Mutations in a minibinder against a Mycena EthD domain-containing protein

The surface covered by the binder lay mostly near the C-terminal end of the target sequence, where a helical stretch runs into a β-strand. The target was an EthD domain-containing protein from Mycena, and the binder was a helical minibinder of 72 residues. All structures and binding outcomes described here were computed, not measured.

Target sequence: MSIPPASQSLLLVHSIPAANIAAEDFNAWHASRHAAHLAMAGITSGLRYKAIDGKQPTWMALYETTSTDLPPVHVPFAIEQEVVSRLERNSYTLITSRTHPNTRPTAIPADILYLFHLDFPPEREDEFNEWYDGEQTNLYMKVPGWLRLRRYRLHSYDDEQPQVPRRFFTLHEFNNPEFADTPEYMDLVMGTERVREITKAVVGVEVRVFELQRE

Starting binder sequence: MEDVIEKLKGIEDRKLLRRALKILIDNIDDPSILWKILRVVLENRDGVDDEEEREELIELIERIYEKLDENK

This is the structural model for those sequences.
Amino acid sequence: MSIPPASQSLLLVHSIPAANIAAEDFNAWHASRHAAHLAMAGITSGLRYKAIDGKQPTWMALYETTSTDLPPVHVPFAIEQEVVSRLERNSYTLITSRTHPNTRPTAIPADILYLFHLDFPPEREDEFNEWYDGEQTNLYMKVPGWLRLRRYRLHSYDDEQPQVPRRFFTLHEFNNPEFADTPEYMDLVMGTERVREITKAVVGVEVRVFELQRE
Amino acid sequence: MEDVIEKLKGIEDRKLLRRALKILIDNIDDPSILWKILRVVLENRDGVDDEEEREELIELIERIYEKLDENK
């Protein structure tokens, strides 16, 4: 019952180690960077994640924040370009948060994070957001092990890249990595006529699965 | 069969992956496996907005759902 309300802002950081960096050196850098974030005013919580989906970027840090305008972090003992081949920092604002009525505070943060980046046709954004926040979320609540979600809209990003980060981003928290093997996921979340229409109409999709790194 | 699906997740050549997925969908009737293939199709929408590629993905999605409906 006493799960804190979601923060209004989120900082999402992805990183890929440089090709020649020793794992120990990357881990030390990553931990120092994480600690520097946690010491920053405006960051209320922070968690680190490792991908279990076999995709890059492998490493992610997720910070709940009170502002989208946080200064960059510096790690004094390392040159960033020597440690990482890719570092992405994206800031988001909260659209909605829903928690399963049965989720206990001790189940949060969850072990499994299912990230769902989605781009809609611009003329249908309101329709698709309304669908996700209502019908689709209600179906996710029926999947065993679903704990809560938070949905976000992109606010800003560091990189001047050819690819702009996707505008909408959903964090689903699950207590197990096998949620997608359930009949509830297959038949309800992925199986309705509405979902069949939506999956054909979306512009872009990225799905990631991460495991919480408990230190 | 499930280890084949895991190997598909590792294929970085998107055109090769779509070709492999088409062959698998055409030759698999097991609903449990078809749902896993659908997840691979949806998860490999990585950053590509090419119209031809999007249409091929839609065709794969439609074919999977057709086969799932046939097995109801």
């Amino acid at each position: 019952m006493s799960i804190p309300p979601a923060s209004q802002s989120l900082l999402l950081v992805h990183s890929i180690p440089a090709a020649n960096i020793a794992a120990e050196d990357f881990n030390a850098w990553h931990a120092s960077r994480h600690a520097a974030h946690l010491a920053m005013a405006g960051i209320t919580s922070g968690l680190r994640y490792k991908a279990i989906d076999g995709k890059q970027p492998t490493w992610m840090a997720l910070y709940e924040t009170t502002s989208t305008d946080l200064p960059p972090v510096h790690v004094p003992f390392a040159i960033e370009q020597e440690v990482v081949s890719r570092l992405e920092r994206n800031s988001y604002t909260l659209i909605t948060s829903r928690t399963h009525p049965n989720t206990r505070p001790t189940a949060i943060p969850a072990d499994i994070l299912y990230l769902f980046h989605l781009d809609f046709p611009p003329e249908r954004e309101d329709e698709f957001n309304e669908w996700y926040d209502g019908e689709q979320t209600n179906l996710y609540m029926k999947v065993p092990g679903w704990l809560r979600l938070r949905r976000y809209r992109l606010h800003s990003y560091d990189d001047e890249q050819p690819q702009v980060p996707r505008r909408f981003f959903t964090l689903h928290e699950f207590n197990n990595p096998e949620f997608a093997d359930t009949p509830e996921y297959m038949d309800l979340v992925m199986g309705t006529e509405r979902v069949r229409e939506i999956t054909k109409a979306v512009v872009g999709v990225e799905v990631r699965v991460f495991e919480l790194q408990r230190e | 069969m499930e280890d084949v699906i895991e190997k598909l997740k590792g294929i970085e050549d998107r055109k090769l992956l779509r070709r492999a997925l088409k062959i698998l969908i055409d030759n698999i009737d097991d609903p449990s496996i078809l749902w896993k293939i659908l997840r691979v199709v949806l998860e490999n929408r990585d950053g590509v907005d090419d119209e031809e590629e999007r249409e091929e993905l839609i065709e794969l999605i439609e074919r999977i759902y057709e086969k799932l409906d046939e097995n109801k």

The starting design engaged the target through its third and fourth helices. On helix 3, W35 rested against target M186, M190 and G191, and L42 against target T199. On helix 4, I58 and E62 flanked target K200, while Y65 and D69 met target R196. Each candidate was made by mutating the best design so far and was compared with it.

The first candidate combined R45F and D69E, which together were predicted to be neutral for binding. On helix 3, R45 had only grazed target V202 and V203, whereas F45 lay against target V205. E69 lost the salt bridge that D69 had made with target R196, but binder E62 formed one instead, and binder R54 gained a hydrogen bond to the backbone of target V202. These gains and losses may have cancelled, and the starting design was retained.

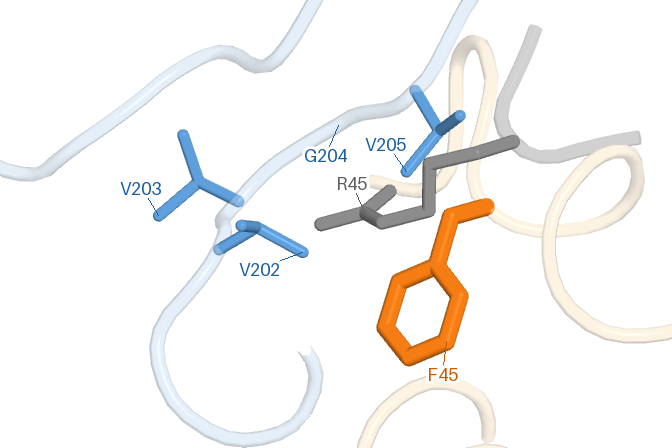
R45F beside target V202, V203, G204 and V205, with the old side chain in gray, the new one in orange and target residues in blue. These views use one predicted model apiece and draw its polar contacts as dashes; the description keeps to bonds found in a majority of the models.

Compared with the starting design, the binder carrying Y65E showed a large loss of predicted affinity. Y65 had formed a hydrogen bond to the backbone of target M190 while leaning on target R196. Glutamate has neither the ring nor the hydroxyl donor, which probably outweighed any attraction to the arginine. The mutant could not be placed reliably on the target and was discarded.

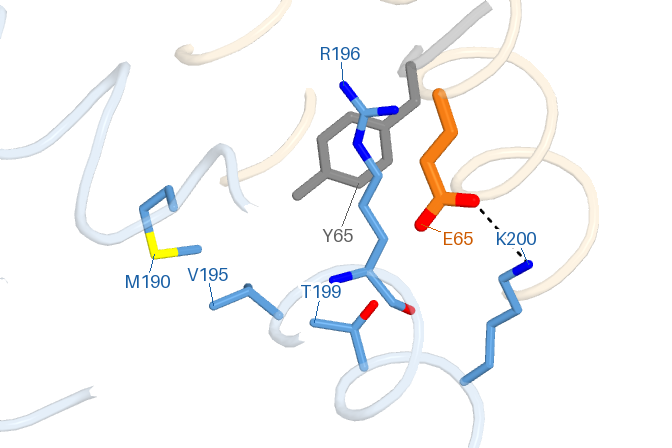
Y65E with target M190, V195, R196, T199 and K200.

In the R45F and E55K double mutant, modelled binding was preserved. F45 again settled against target V205, while binder position 55, on helix 4, made no lasting contact with either charge. The added aromatic contact thus seemed to offer little in either pairing, and neither mutation was kept.

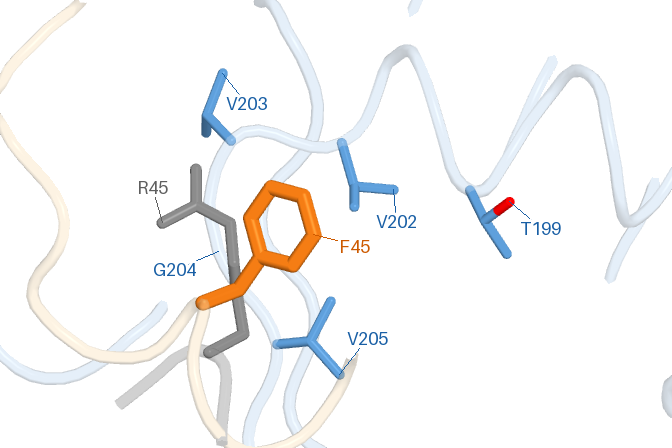
R45F with target T199 and V202 to V205.

For binding to the target, G47Q was predicted to be detrimental. G47 sat in the loop after helix 3 without a consistent target contact, and the mutant had no well-defined binding mode, so contacts did not explain the result. The loop may need a backbone conformation that glycine adopts more easily than glutamine. Glycine was retained.

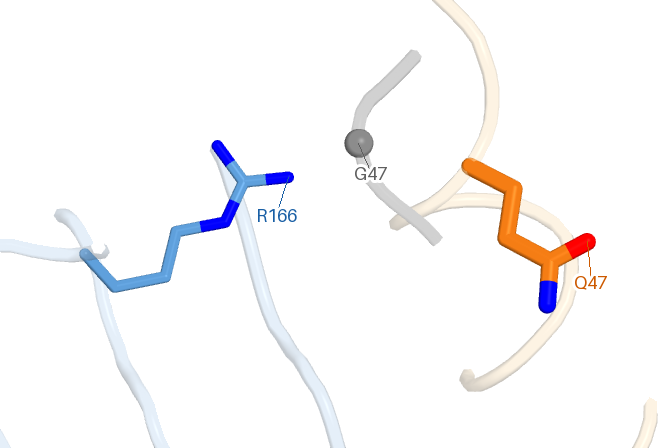
G47Q near target R166.

The candidate carrying K36I, R45E and V48L had lower predicted affinity than the starting design. Binder K36 had been at the edge of contact with target D181, R45 had brushed target V202 and V203, and the loop residue V48 had no stable partner on the target. No dependable complex emerged for the mutant. Removing a positive charge near D181 or placing a carboxylate beside the valines could have contributed, but the effects were not separable, and the candidate was dropped.

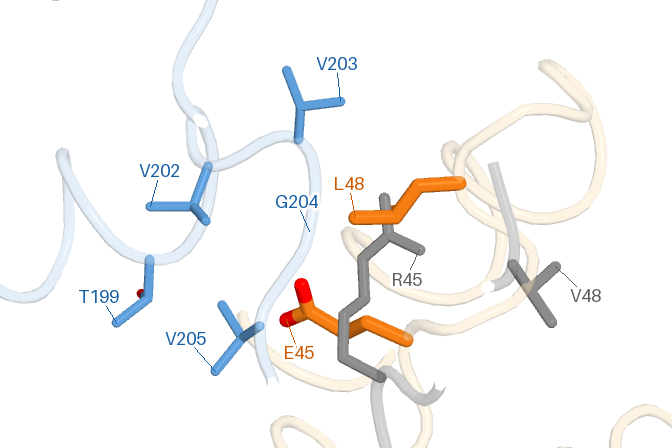
R45E and V48L with target T199 and V202 to V205.

With E62K, computed binding was greatly diminished. Binder E62 had lain along target K200 and formed a salt bridge with it. The charge reversal presumably turned this attraction into repulsion, in a patch made more positive still by target R196. The mutant's position on the target was uncertain, and E62 was kept.

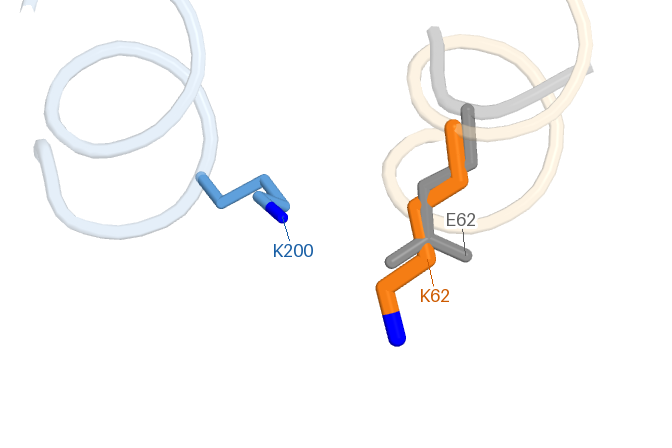
E62K beside target K200.

The combination of W35Y, R45M and E62D was predicted to be beneficial for binding. Y35 stayed against target M186 and M190, no longer touched G191, and added a hydrogen bond to the M186 backbone. The shorter D62 preserved the salt bridge with target K200, and M45 only skimmed target T199, V202 and V203. Elsewhere, binder D46 came to rest on target V205 and hydrogen-bonded to its backbone, while binder R54 bonded to the backbone of target V202. These backbone bonds plausibly helped, although no single mutation could be credited. This candidate became the best design so far.

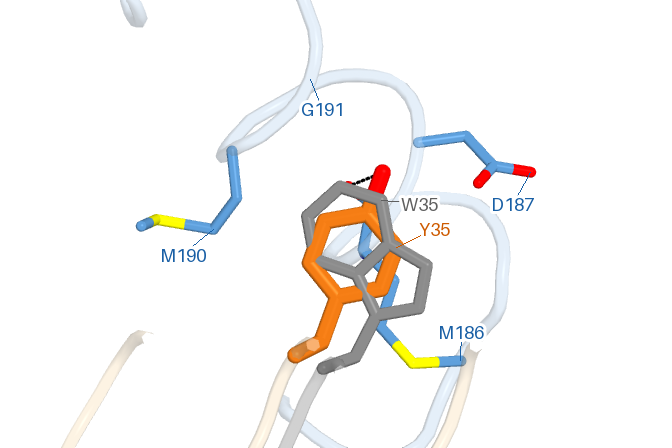
W35Y with target M186, D187, M190 and G191.

Relative to that design, the binder carrying Y35A and D69T showed a large drop in expected affinity. A35 touched target M186 and V189 but gave up the backbone hydrogen bond and the contact with target M190, and the uncharged T69 could not maintain the salt bridge to target R196. Binder K36 also lost a salt bridge with target D181, and D46 let go of target V205. Weakening both helices at once may have loosened the wider interface, and the pair was rejected.

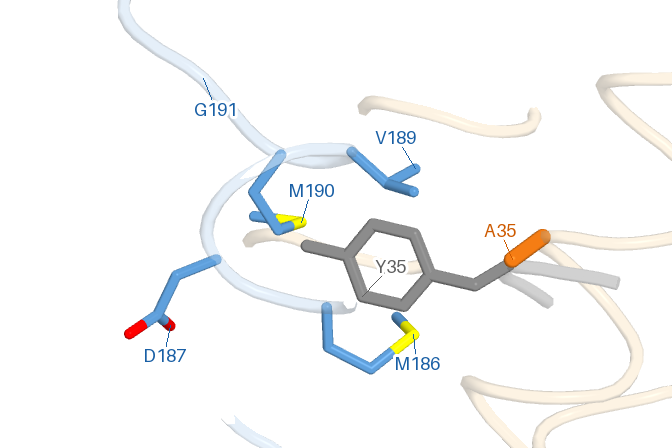
Y35A with target M186, D187, V189, M190 and G191.

In the S32A, R39H and R54N triple mutant, predicted binding was diminished. Binder position 32 remained marginal to target M186, and H39 made a contact with target M190 where R39 had made only glancing ones. N54, however, lost the hydrogen bonds from R54 to the backbone of target K200 and V202, and the bond from binder D46 to target V205 also disappeared. Asparagine was probably too short to reach, though its effect was not isolated. None of these mutations was carried forward.

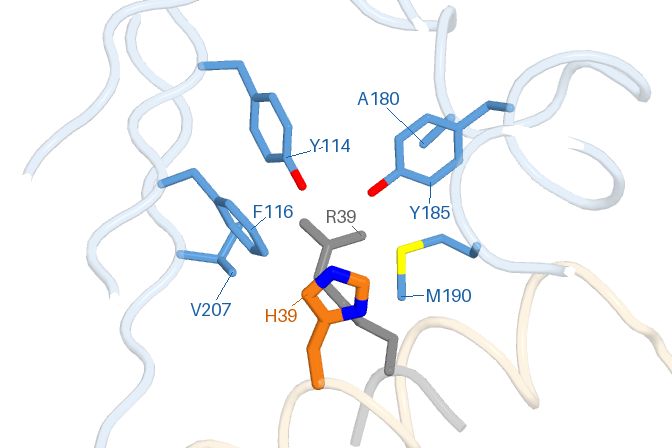
R39H with target Y114, F116, A180, Y185, M190 and V207.

Together, E43N and M45E were detrimental to modelled binding. On helix 3, N43 exchanged a salt bridge with target K55 for close contact with K55 and V207 and a hydrogen bond to the target V207 backbone. E45 made only slight contact with target R166 and V205, and binder D46 lost its hold on V205. The missing salt bridge, or a new negative charge next to D46, could have been responsible. The pair was set aside.

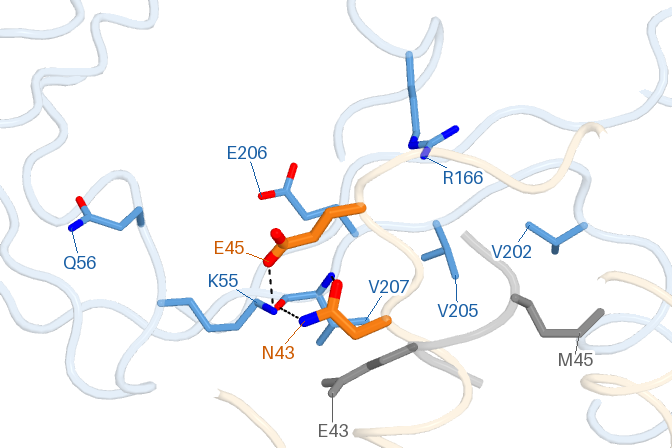
E43N and M45E with target K55, R166, V202, V205 and V207.

Against the best design so far, the binder carrying R54P showed a loss of computed affinity. The arginine had reached from helix 4 to the backbone of target K200 and V202, whereas proline made no persistent contact. This single mutation supported a role for a long hydrogen-bond donor here, although proline may also have disturbed the helix. R54 was retained.

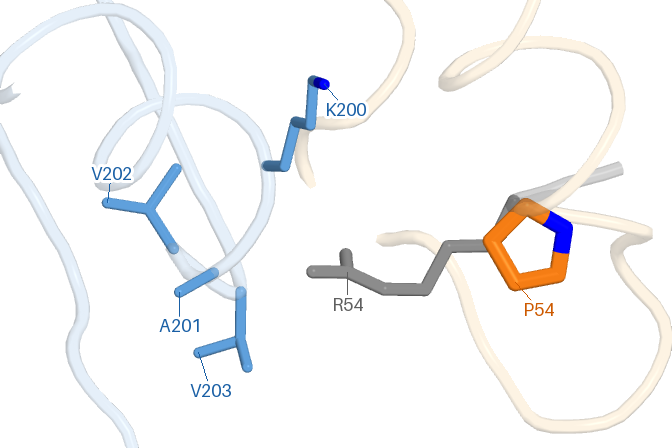
R54P with target K200, A201, V202 and V203.

With I28V, predicted binding was essentially unchanged. Neither side chain at this binder loop position engaged the target consistently, so the loss of a methylene group presumably mattered little to the interface. The mutation was not adopted.

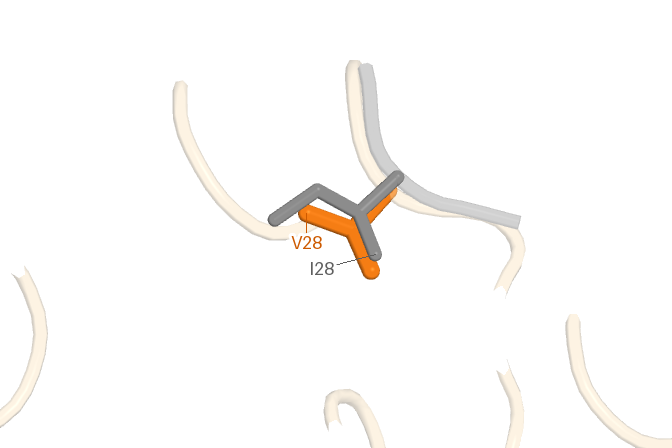
I28V, with no target residue close enough to be drawn.

For binding to the target, L38F was predicted to be strongly beneficial. On helix 3, L38 had contacted only target M190, whereas F38 spanned M190, V195 and T199. The larger ring probably filled this mostly nonpolar patch more completely. Nearby, binder Y35 gained contact with target G191, R39 formed a hydrogen bond to target Y185, and E43 touched target V207. Binder D69 lost its salt bridge with target R196, but the like-charged binder K72 was also no longer close to that arginine. L38F was incorporated into the best design so far.

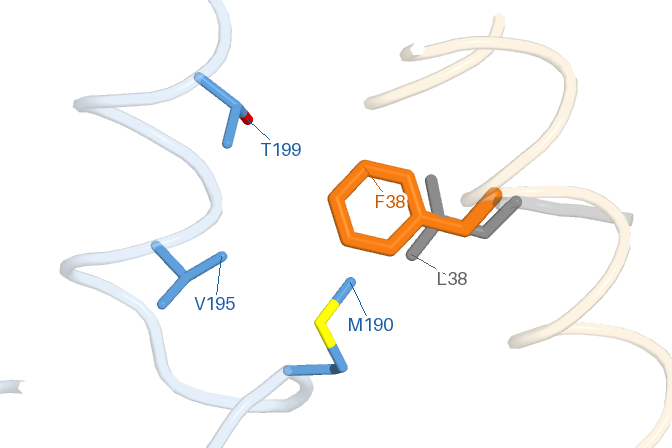
L38F with target M190, V195 and T199.

Compared with the F38 design, the binder carrying R39M and E66D showed a gain in predicted affinity. M39 gave up the hydrogen bond to target Y185 but stayed against target V207, a suitable neighbor for a nonpolar side chain. On helix 4, E66 had scarcely reached target R196, whereas D66 formed a salt bridge with it. Binder D69 recovered its own bridge to R196, D62 drew against the same arginine, and I61 met target K200. The cluster of aspartates offered a plausible explanation, but neither mutation was tested alone. Both were carried forward.

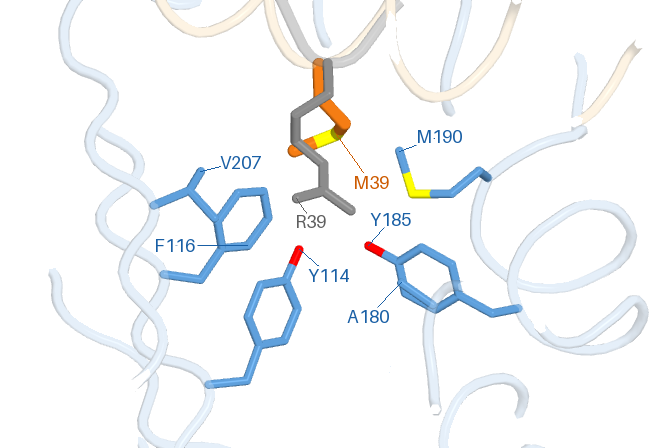
R39M with target Y114, F116, A180, Y185, M190 and V207.

In the Y35L, R54H and D66S triple mutant, computed binding was diminished. L35 contacted target Y185, M186 and V189 without the backbone hydrogen bond, H54 merely brushed target K200 and V202, and S66 lost the salt bridge to target R196. Binder F38 also shifted from target M190 and V195 to V189, and S32 parted from target M186. New contacts from binder E43 and Y65 apparently did not compensate. The loss could not be assigned to one mutation, and the candidate was discarded.

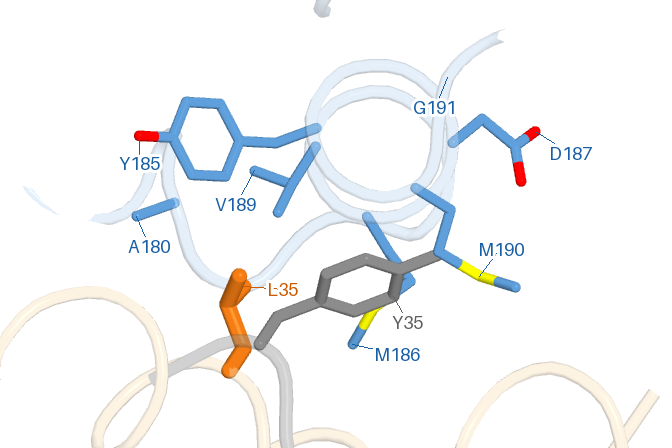
Y35L with target Y185, M186, V189, M190 and G191.

The best design overall carried W35Y, L38F, R39M, R45M, E62D and E66D. Its interface was modelled with confidence, and it was predicted to bind far better than the starting design.

Final binder sequence: MEDVIEKLKGIEDRKLLRRALKILIDNIDDPSILYKIFMVVLENMDGVDDEEEREELIELIDRIYDKLDENK

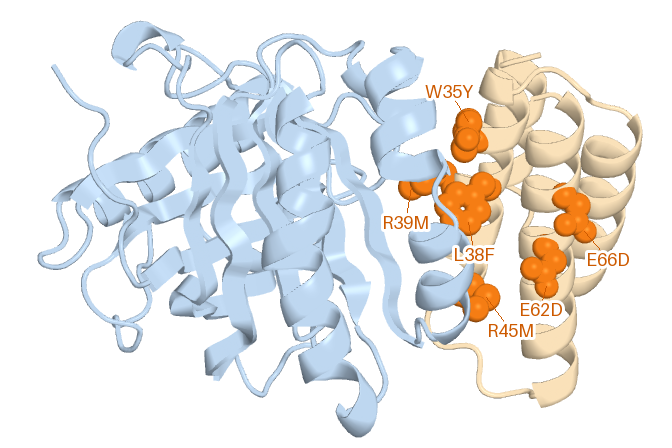
The final complex, with the target in pale blue, the binder in pale orange and the side chains that differ from the start as orange spheres.

Overall, the predictions favored aromatic binder side chains around target M190. Phenylalanine at position 38, the only improvement traced to a single mutation, extended to target V195 and T199, while tyrosines at 35 and 65 combined nonpolar contact with hydrogen bonds to the target backbone. Beside them, binder M39 and L42 covered target V207 and V205. The basic target residues R196 and K200 were best matched by acidic side chains at binder positions 62, 66 and 69. Along the target backbone from K200 to V205, the favored arrangement was arginine at binder position 54, aspartate at 46 and glycine at 47, whose own backbone bonded to target V203 in the final complex.

The predictions argued against a positive charge at binder position 62, glutamate at 65, glutamine at 47 and proline at 54. Less certainly, because these came only in combinations, they also disfavored aliphatic residues at 35, glutamate at 45, shorter polar side chains at 54 and removal of the acids facing target R196.